Engineer: The target is the carrier domain of the nonribosomal peptide synthetase tcpP from Claviceps purpurea.

Target sequence: ATADTKLSALMNTMSEALTIPAQMIRPELSFTDVGGNSLLAIKMLSALRQKGLSLSMSSLFLLPTISEISNHIIEFD

Starting nanobody, numbered sequentially along the chain: DVQLVESGGGLVQPGGSLRLSCAASGFTSSIRAMGWFRQAPGKEREFIGSIFVGTGPTFYAVSEKGRFTISRDNSKNTLYLQMNSLRPEDTAVYYCAAIALIRGGDDQYWGQGTLVTVSS

Modelled complex:
């Protein structure tokens, strides 16, 4: 998948898991900026996995922007 | 190939202060970010804050209620957590974490944790 595809999947999954409008999720914001927390992170990672995408808890929290987080998404079989 | 070792935990009275350290070793030039989590008994691991260590400016998250401050020593690859005005509910194992550049996968690293007990 392309970088745009991973970013789109991450942002859509955030909108779904955090129950916020997609327009509130901008690539320059962090996970905590959009209201993410440890429980929501568990939902996020599970939802990504159901889409065939892997991401670590550390990547969600430690990286400063959604754009940077998307660069750490790994596709799997 | 990145190792993280926390230190500085211990028993402290309510209202006290404690500074935790996390020394990084190995391929430390690959680290993109470092941060602190904690886990109280029976609870999920909770994010405290982070510093981004990349080509842009260093970022950090201010801890809850202004009591915690995260900093990094530029010369030592060491992350700090300064905890002030400690309360019994701050009792937890504190973990240092890092994210490195992808080498065939997303590389996350965790220390073994350091116990902080806040009690009379």
């Amino acid at each position: 998948a392309t970088a745009d595809t991973k970013l789109s999947a991450l942002m859509n999954t955030m909108s779904e898991a955090l129950t916020i409008p997609a327009q509130m999720i901008r690539p320059e914001l962090s996970f905590t900026d959009v209201g993410g927390n440890s429980l929501l992170a568990i939902k996020m990672l599970s939802a990504l996995r159901q889409k065939g995408l892997s991401l670590s808890m550390s990547s969600l929290f430690l990286l400063p922007t959604i754009s940077e987080i998307s660069n750490h998404i790994i596709e799997f079989d | 190939d990145v190792q993280l070792v926390e230190s500085g935990g211990g028993l402290v009275q309510p209202g006290g202060s404690l500074r935790l350290s996390c020394a990084a070793s190995g391929f430390t030039s690959s680290i993109r970010a470092m941060g602190w989590f904690r886990q109280a008994p029976g609870k999920e691991r909770e994010f405290i804050g982070s510093i981004f260590v990349g080509t842009g400016p260093t970022f950090y998250a201010v801890s809850e209620k202004g009591r915690f401050t995260i900093s990094r020593d530029n010369s030592k690859n060491t992350l700090y957590l300064q905890m002030n005005s400690l309360r019994p509910e701050d009792t937890a194992v504190y973990y240092c974490a890092a994210i490195a550049l992808i080498r065939g996968g997303d590389d996350q690293y965790w220390g073994q944790g350091t116990l902080v007990t806040v009690s009379s």

Analyst: All structures and binding effects here are computed predictions, not measurements.

Engineer: Is predicted binding worse or better with A33F+S50V+A100R in the nanobody?

Analyst: Far worse. In the starting design, binder A33 and S50 sit against target L62, and binder A100 grazes target H72. The variant has no reliable pose. Larger side chains may crowd these sites, but no single mutation can be blamed.

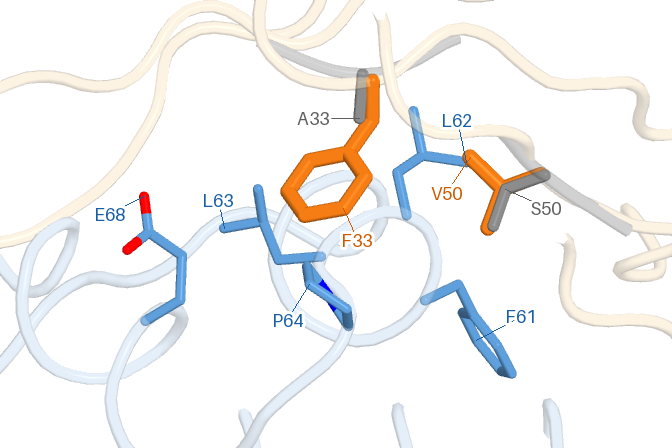
A33F and S50V laid onto the earlier pose near target F61, L62 and L63, with old side chains gray, new ones orange and target residues blue. In every panel, a dashed line is a polar contact in that particular model; the discussion ignores those that don't recur across predictions.

Engineer: Does the S50R+F52G+A98Y variant lose affinity?

Analyst: No, it gains predicted affinity and becomes the baseline. In CDR2, R50 keeps the contact with target L62 and adds hydrogen bonds to target T32 and the F61 backbone. Arginine's reach plausibly outweighs losing binder F52's packing against target L63, P64 and E68. Neither G52 nor Y98 in the binder makes a lasting contact, and several contacts elsewhere rearrange.

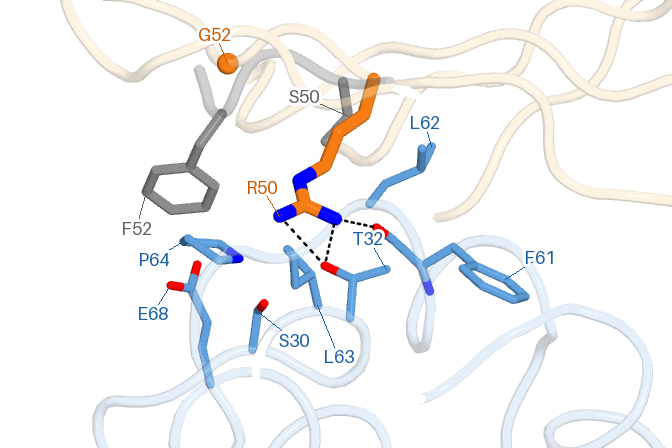
S50R and F52G with target T32, F61, L62, L63, P64 and E68.

Engineer: Rank G35K+F59M+L101Y against the baseline: which binds more strongly?

Analyst: The baseline, by a wide predicted margin. Binder G35 lies just within reach of target L62, binder F59 rests on target T32, and binder L101 has no stable partner. The variant cannot be placed confidently. A long, charged lysine may fit poorly beside the target's leucine.

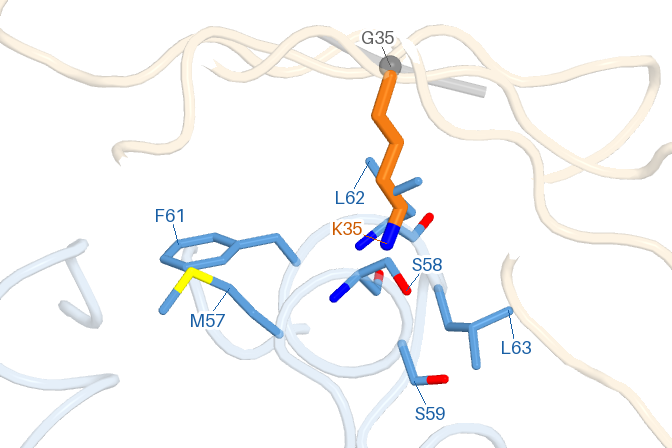
G35K laid onto the earlier pose near target S58, F61 and L62.

Engineer: Classify A33W+A97Q+G105L as affinity-enhancing, affinity-reducing or neutral.

Analyst: Strongly affinity-reducing, in the prediction. Binder A33 meets target L62, binder A97 skims target S58 and L62, and binder G105 has no regular contact. No dependable pose emerges, so crowding around that leucine is only an inference.

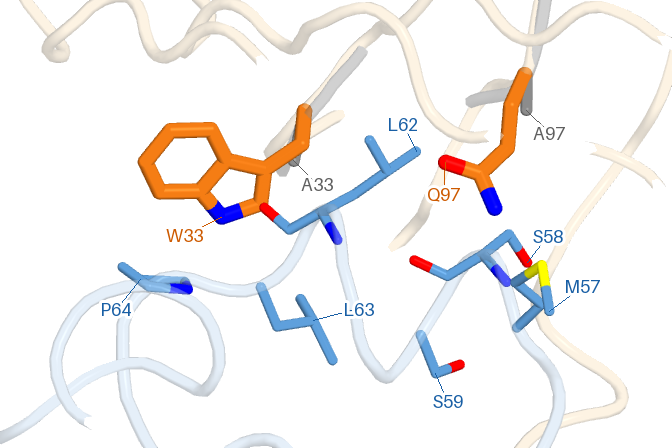
A33W and A97Q laid onto the earlier pose near target S58 and L62.

Engineer: Relative to the baseline, is G105A+D106N+D107L a tighter or a looser binder?

Analyst: Looser, as modelled. Within CDR3, D107L gives up a hydrogen bond to target H72, while N106 gains one and packs against the same histidine. Binder position 105 stays uninvolved. This exchange of contacts does not readily explain the decline.

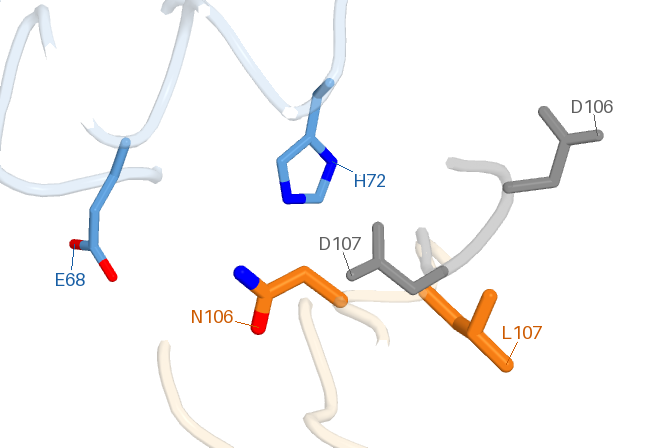
D106N and D107L near target E68 and H72, with the old binder laid onto the new pose.

Engineer: Is binding worse or better with A33I+Q108L?

Analyst: It is predicted to be much worse. Branched isoleucine replaces the binder's alanine against target L62, and leucine removes a polar amide at the edge of target S56 and S58. Either could be a mismatch, but there is no trustworthy pose to tell.

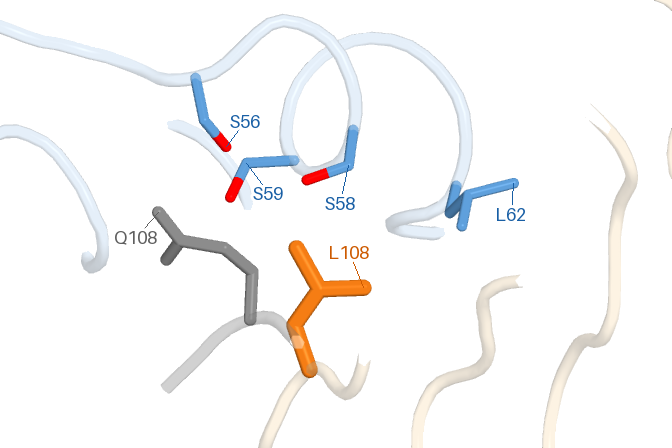
Q108L with target S56, S58, S59 and L62.

Engineer: Does R50W+F59S lose affinity?

Analyst: Yes, the computed loss is large. Binder R50 hydrogen-bonds to target T32 and the F61 backbone, and binder F59 covers that same threonine. The variant's placement is uncertain, but tryptophan probably cannot reproduce arginine's bonds, and serine offers little packing surface.

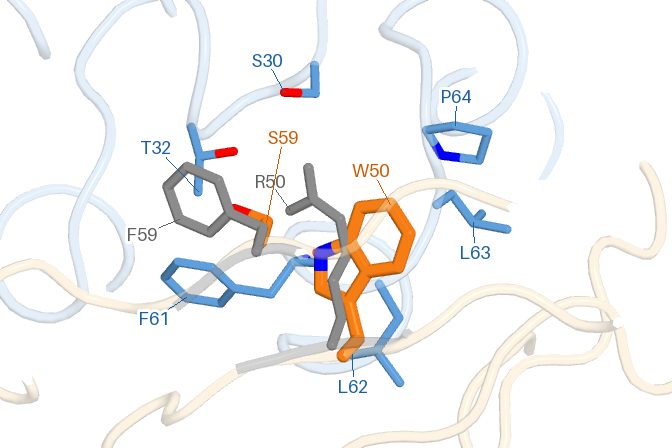
R50W and F59S laid onto the earlier pose near target T32, F61 and L62.

Engineer: Which binds more strongly, Y98A+I99A or the baseline?

Analyst: The variant is predicted stronger and becomes the baseline. In CDR3, the restored A98 brushes target S58 and L62. Binder A99 keeps isoleucine's contacts with target L62 and L63 but drops S58, and binder A100 gains a backbone hydrogen bond to target H72. Smaller side chains may let the loop settle better, though their effects are not separated.

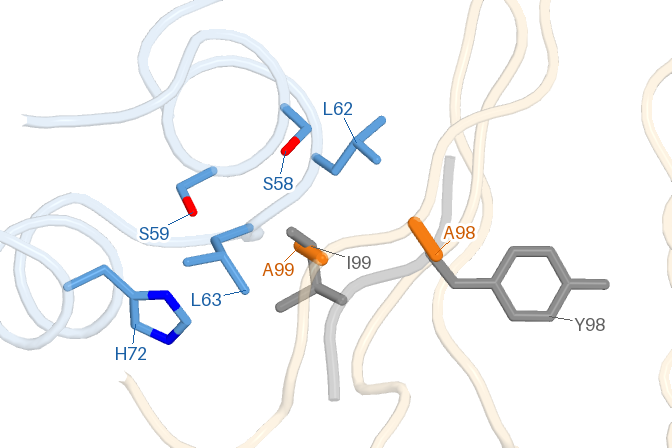
I99A and Y98A with target S58, L62, L63 and H72.

Engineer: Is R103Q+Q108S+Y109T affinity-enhancing, affinity-reducing or neutral?

Analyst: Sharply affinity-reducing, by prediction. R103Q loses packing against target N71 and H72 and a hydrogen bond to the N71 backbone. Q108S trades contact with target S56 for a hydrogen bond to S58, while Y109T gives up a faint touch there. Binder A100 also loses its bond to target H72, and binder R32 leaves target L63 and P64. One new bond apparently cannot repay all that.

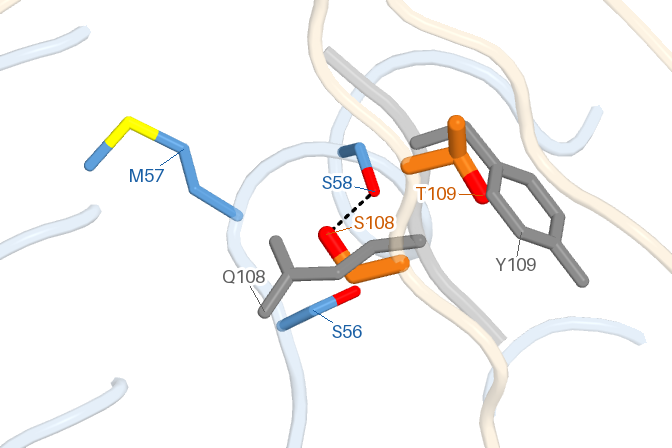
Q108S and Y109T with target S56, M57 and S58.

Engineer: Is G35F+A100E+R103D tighter or looser than the baseline?

Analyst: Far looser, as computed, and without a reliable pose. A ring replaces the binder's glycine beside target L62, and two acids replace residues that engage target N71 or H72. Crowding is plausible, as is repulsion from target E68.

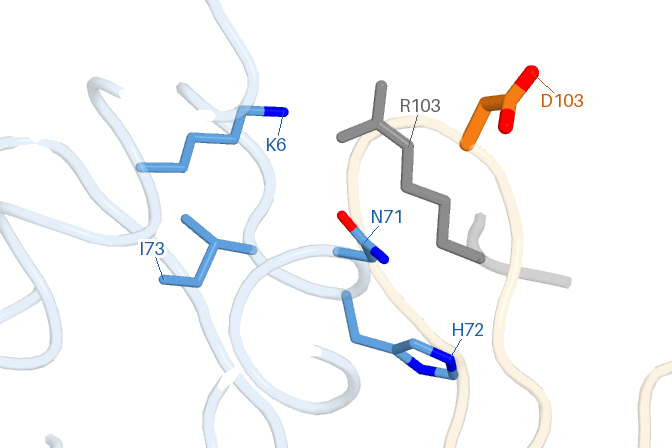
R103D laid onto the earlier pose near target K6, N71 and H72.

Engineer: Is binding worse or better with A100N+R103D+D107Y?

Analyst: Far worse in the prediction. All three original CDR3 residues make hydrogen bonds: A100 and D107 to target H72, and R103 to the backbone of target N71. Disrupting that network is a reasonable explanation, although the new contacts cannot be established.

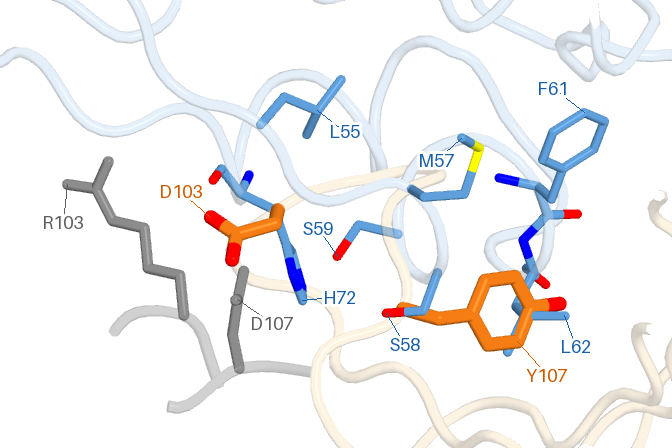
D107Y and R103D laid onto the earlier pose, with target S58, S59, L62 and H72.

Engineer: Does G35R+G104K lose affinity?

Analyst: Yes, a great deal of predicted affinity. The binder's two glycines lightly touch target L62 and I74, respectively. Long cationic side chains need more room and restrict the backbone, which may be why no convincing pose appears.

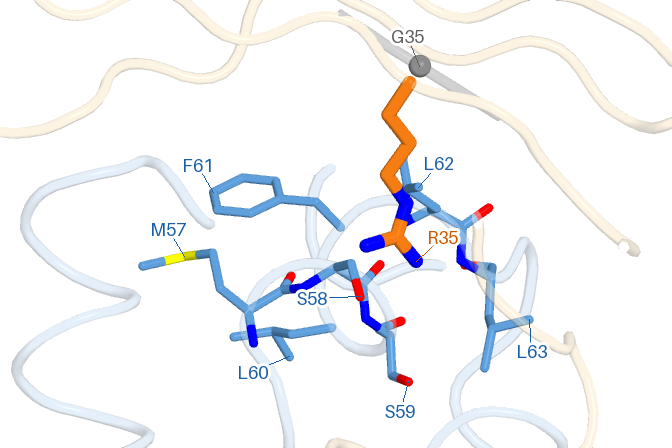
G35R laid onto the earlier pose near target S58, F61 and L62.

Engineer: Rank A33L+G35P against the baseline.

Analyst: The baseline is expected to bind far more strongly. Both CDR1 positions border target L62. Leucine adds bulk, while proline removes a backbone hydrogen-bond donor and could distort the strand. With the variant's pose unresolved, both remain possible causes.

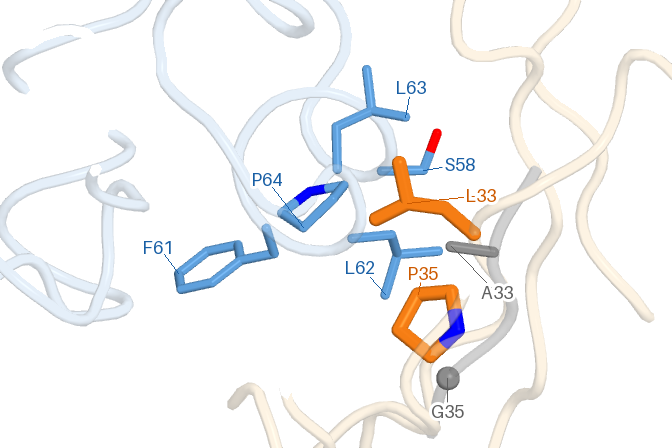
A33L and G35P laid onto the earlier pose near target F61, L62 and L63.

Engineer: How would you classify the effect of R50Y+L101I+D107R on affinity?

Analyst: Heavily affinity-reducing, as modelled. In this baseline, binder R50 hydrogen-bonds to target S30, T32 and the F61 backbone. Target H72 has a bond with binder D107 and a glancing contact with binder L101. The variant lacks a credible pose, but tyrosine's single hydroxyl is unlikely to replace arginine's several donors, and the charge reversal may add to the cost.

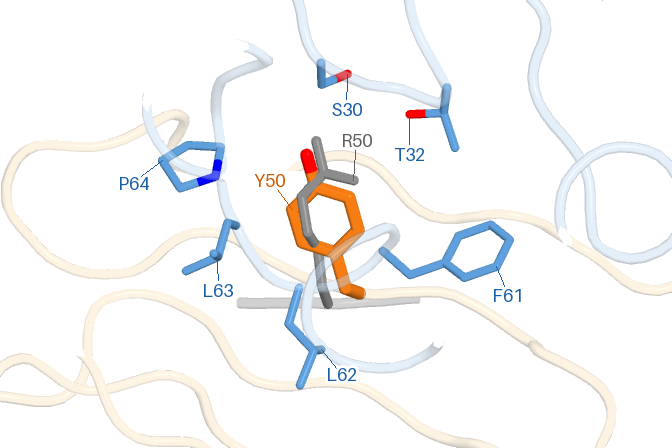
R50Y with target S30, T32, F61 and L62.

Engineer: Is R32W+L101F a tighter or a looser binder?

Analyst: Predicted looser. In CDR1, R32 forms a salt bridge with target E68 and lies against target L63 and P64, whereas tryptophan only packs against the glutamate. Binder F101 gains packing on target H72, but binder A100 loses its bond there, amid other exchanges. The added aromatic contact seemingly fails to cover the polar losses.

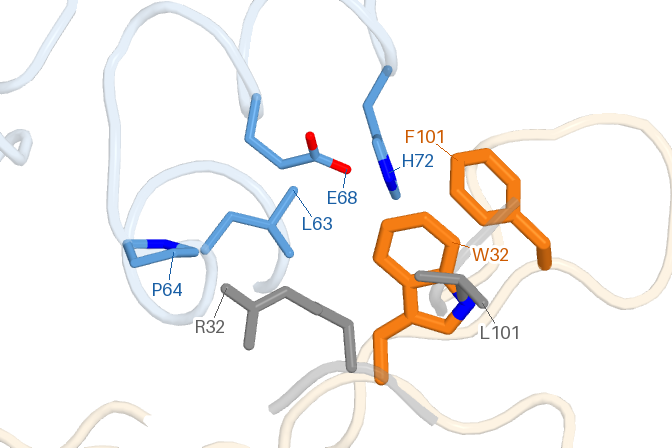
R32W and L101F with target L63, P64, E68 and H72.

Engineer: Is binding worse or better with R32L+A98L+R103H?

Analyst: Much worse, by prediction. Binder L32 retains target L63 but loses P64 and the E68 salt bridge. Binder H103 retains target H72 but loses N71, and binder L98 adds nothing over alanine. Binder R50 also drops its bond to target S30. Losing several polar links together is the likely cause.

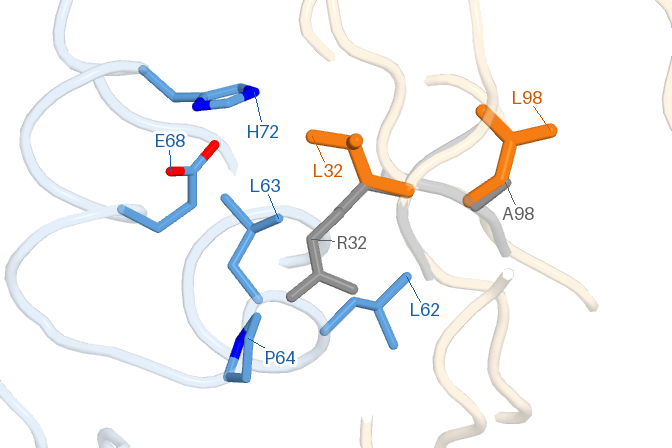
R32L and A98L with target L62, L63, P64 and E68.

Engineer: Does G52R+G105R+D106Y lose affinity?

Analyst: No, predicted affinity rises, and this becomes the baseline. Binder R52 adds a hydrogen bond to target S30. The pose shifts, and CDR3's Y106 covers target L63, P64 and E68, where binder R32 loses its contacts, salt bridge included. A ring plausibly suits that leucine and proline surface better than aspartate, which has no stable contact. Binder F37 and Q108 also gain contacts with target S58, and binder F59 with target F61. Binder R105 finds no steady partner, but the three mutations cannot be credited separately.

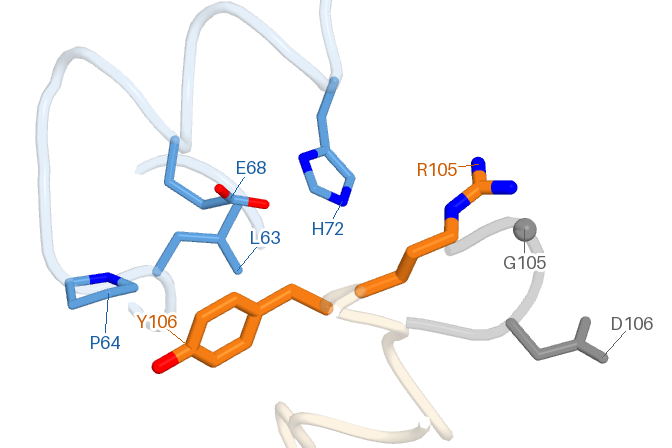
D106Y and G105R near target L63, P64 and E68, with the old binder laid onto the new pose.

Engineer: Which binds more strongly, G35L+R52T+Y106S or the baseline?

Analyst: The baseline, by a large computed margin. The mutations add bulk beside target L62, shorten the side chain reaching target S30, and remove the ring over target L63, P64 and E68. Any could matter, and no secure pose distinguishes them.

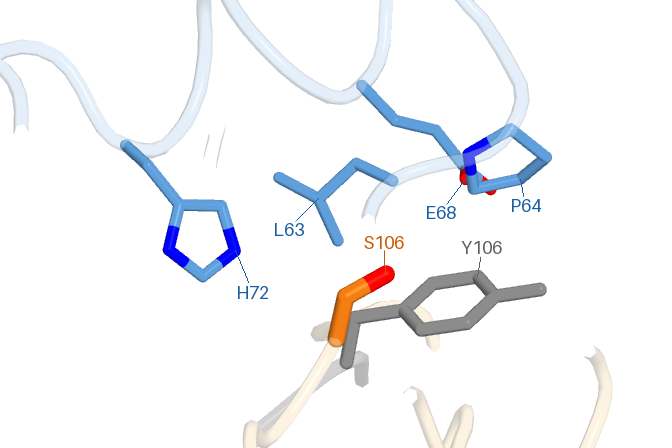
Y106S with target L63, P64, E68 and H72.

Engineer: Classify M34E+D107S as affinity-enhancing, affinity-reducing or neutral.

Analyst: About neutral in the prediction, so the baseline stays. Binder position 34 only grazes target L62 with either side chain, and in this pose neither D107 nor S107 holds a target contact. Binder R52 loses its bond to target S30 at no evident cost, suggesting that bond is dispensable.

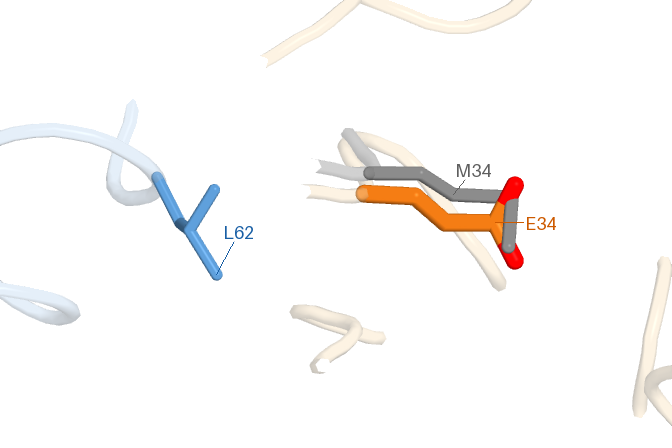
M34E with target L62.

Engineer: Which design is best overall?

Analyst: The one carrying S50R+F52R+I99A+G105R+D106Y relative to the start. Its predicted binding is far better than the starting design's, and its interface is modelled with moderate confidence.

Final sequence: DVQLVESGGGLVQPGGSLRLSCAASGFTSSIRAMGWFRQAPGKEREFIGRIRVGTGPTFYAVSEKGRFTISRDNSKNTLYLQMNSLRPEDTAVYYCAAAALIRGRYDQYWGQGTLVTVSS

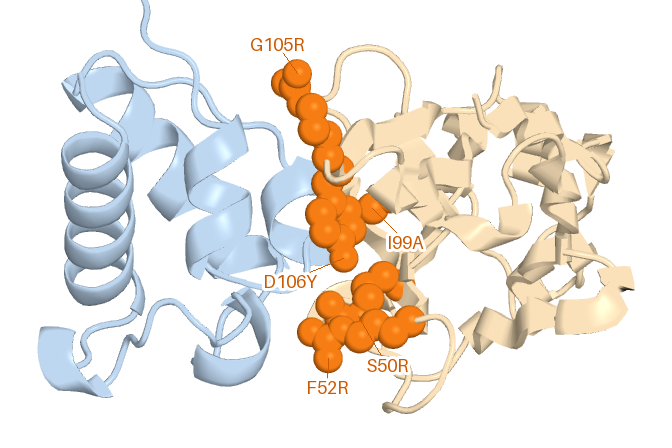
The whole final complex, with the target pale blue, the binder pale orange and side chains that differ from the start as orange spheres.

Engineer: What does this target want from a binder?

Analyst: The predictions favor a close fit around target L62, with small binder residues: A33, G35 and A99. Beside them, they favor a long hydrogen-bond donor, R50, reaching target T32 and the F61 backbone.

Aromatic residues surround that center. Binder Y106 covers target L63, P64 and E68, and binder F59 covers target T32, N37 and F61. From the framework, F47 meets target F61, F37 meets target M57 and S58, and W110 also meets that serine. The binder's polar Q108 hydrogen-bonds to target S58 and S59.

The predictions disfavor enlarging binder positions 33 or 35, or making position 50 aromatic. Variants replacing binder R32 or R103 also fare worse, though all precede the pose shift and neither arginine is among the final design's main contacts. Because every variant combines mutations, these preferences are inferred from patterns rather than isolated effects.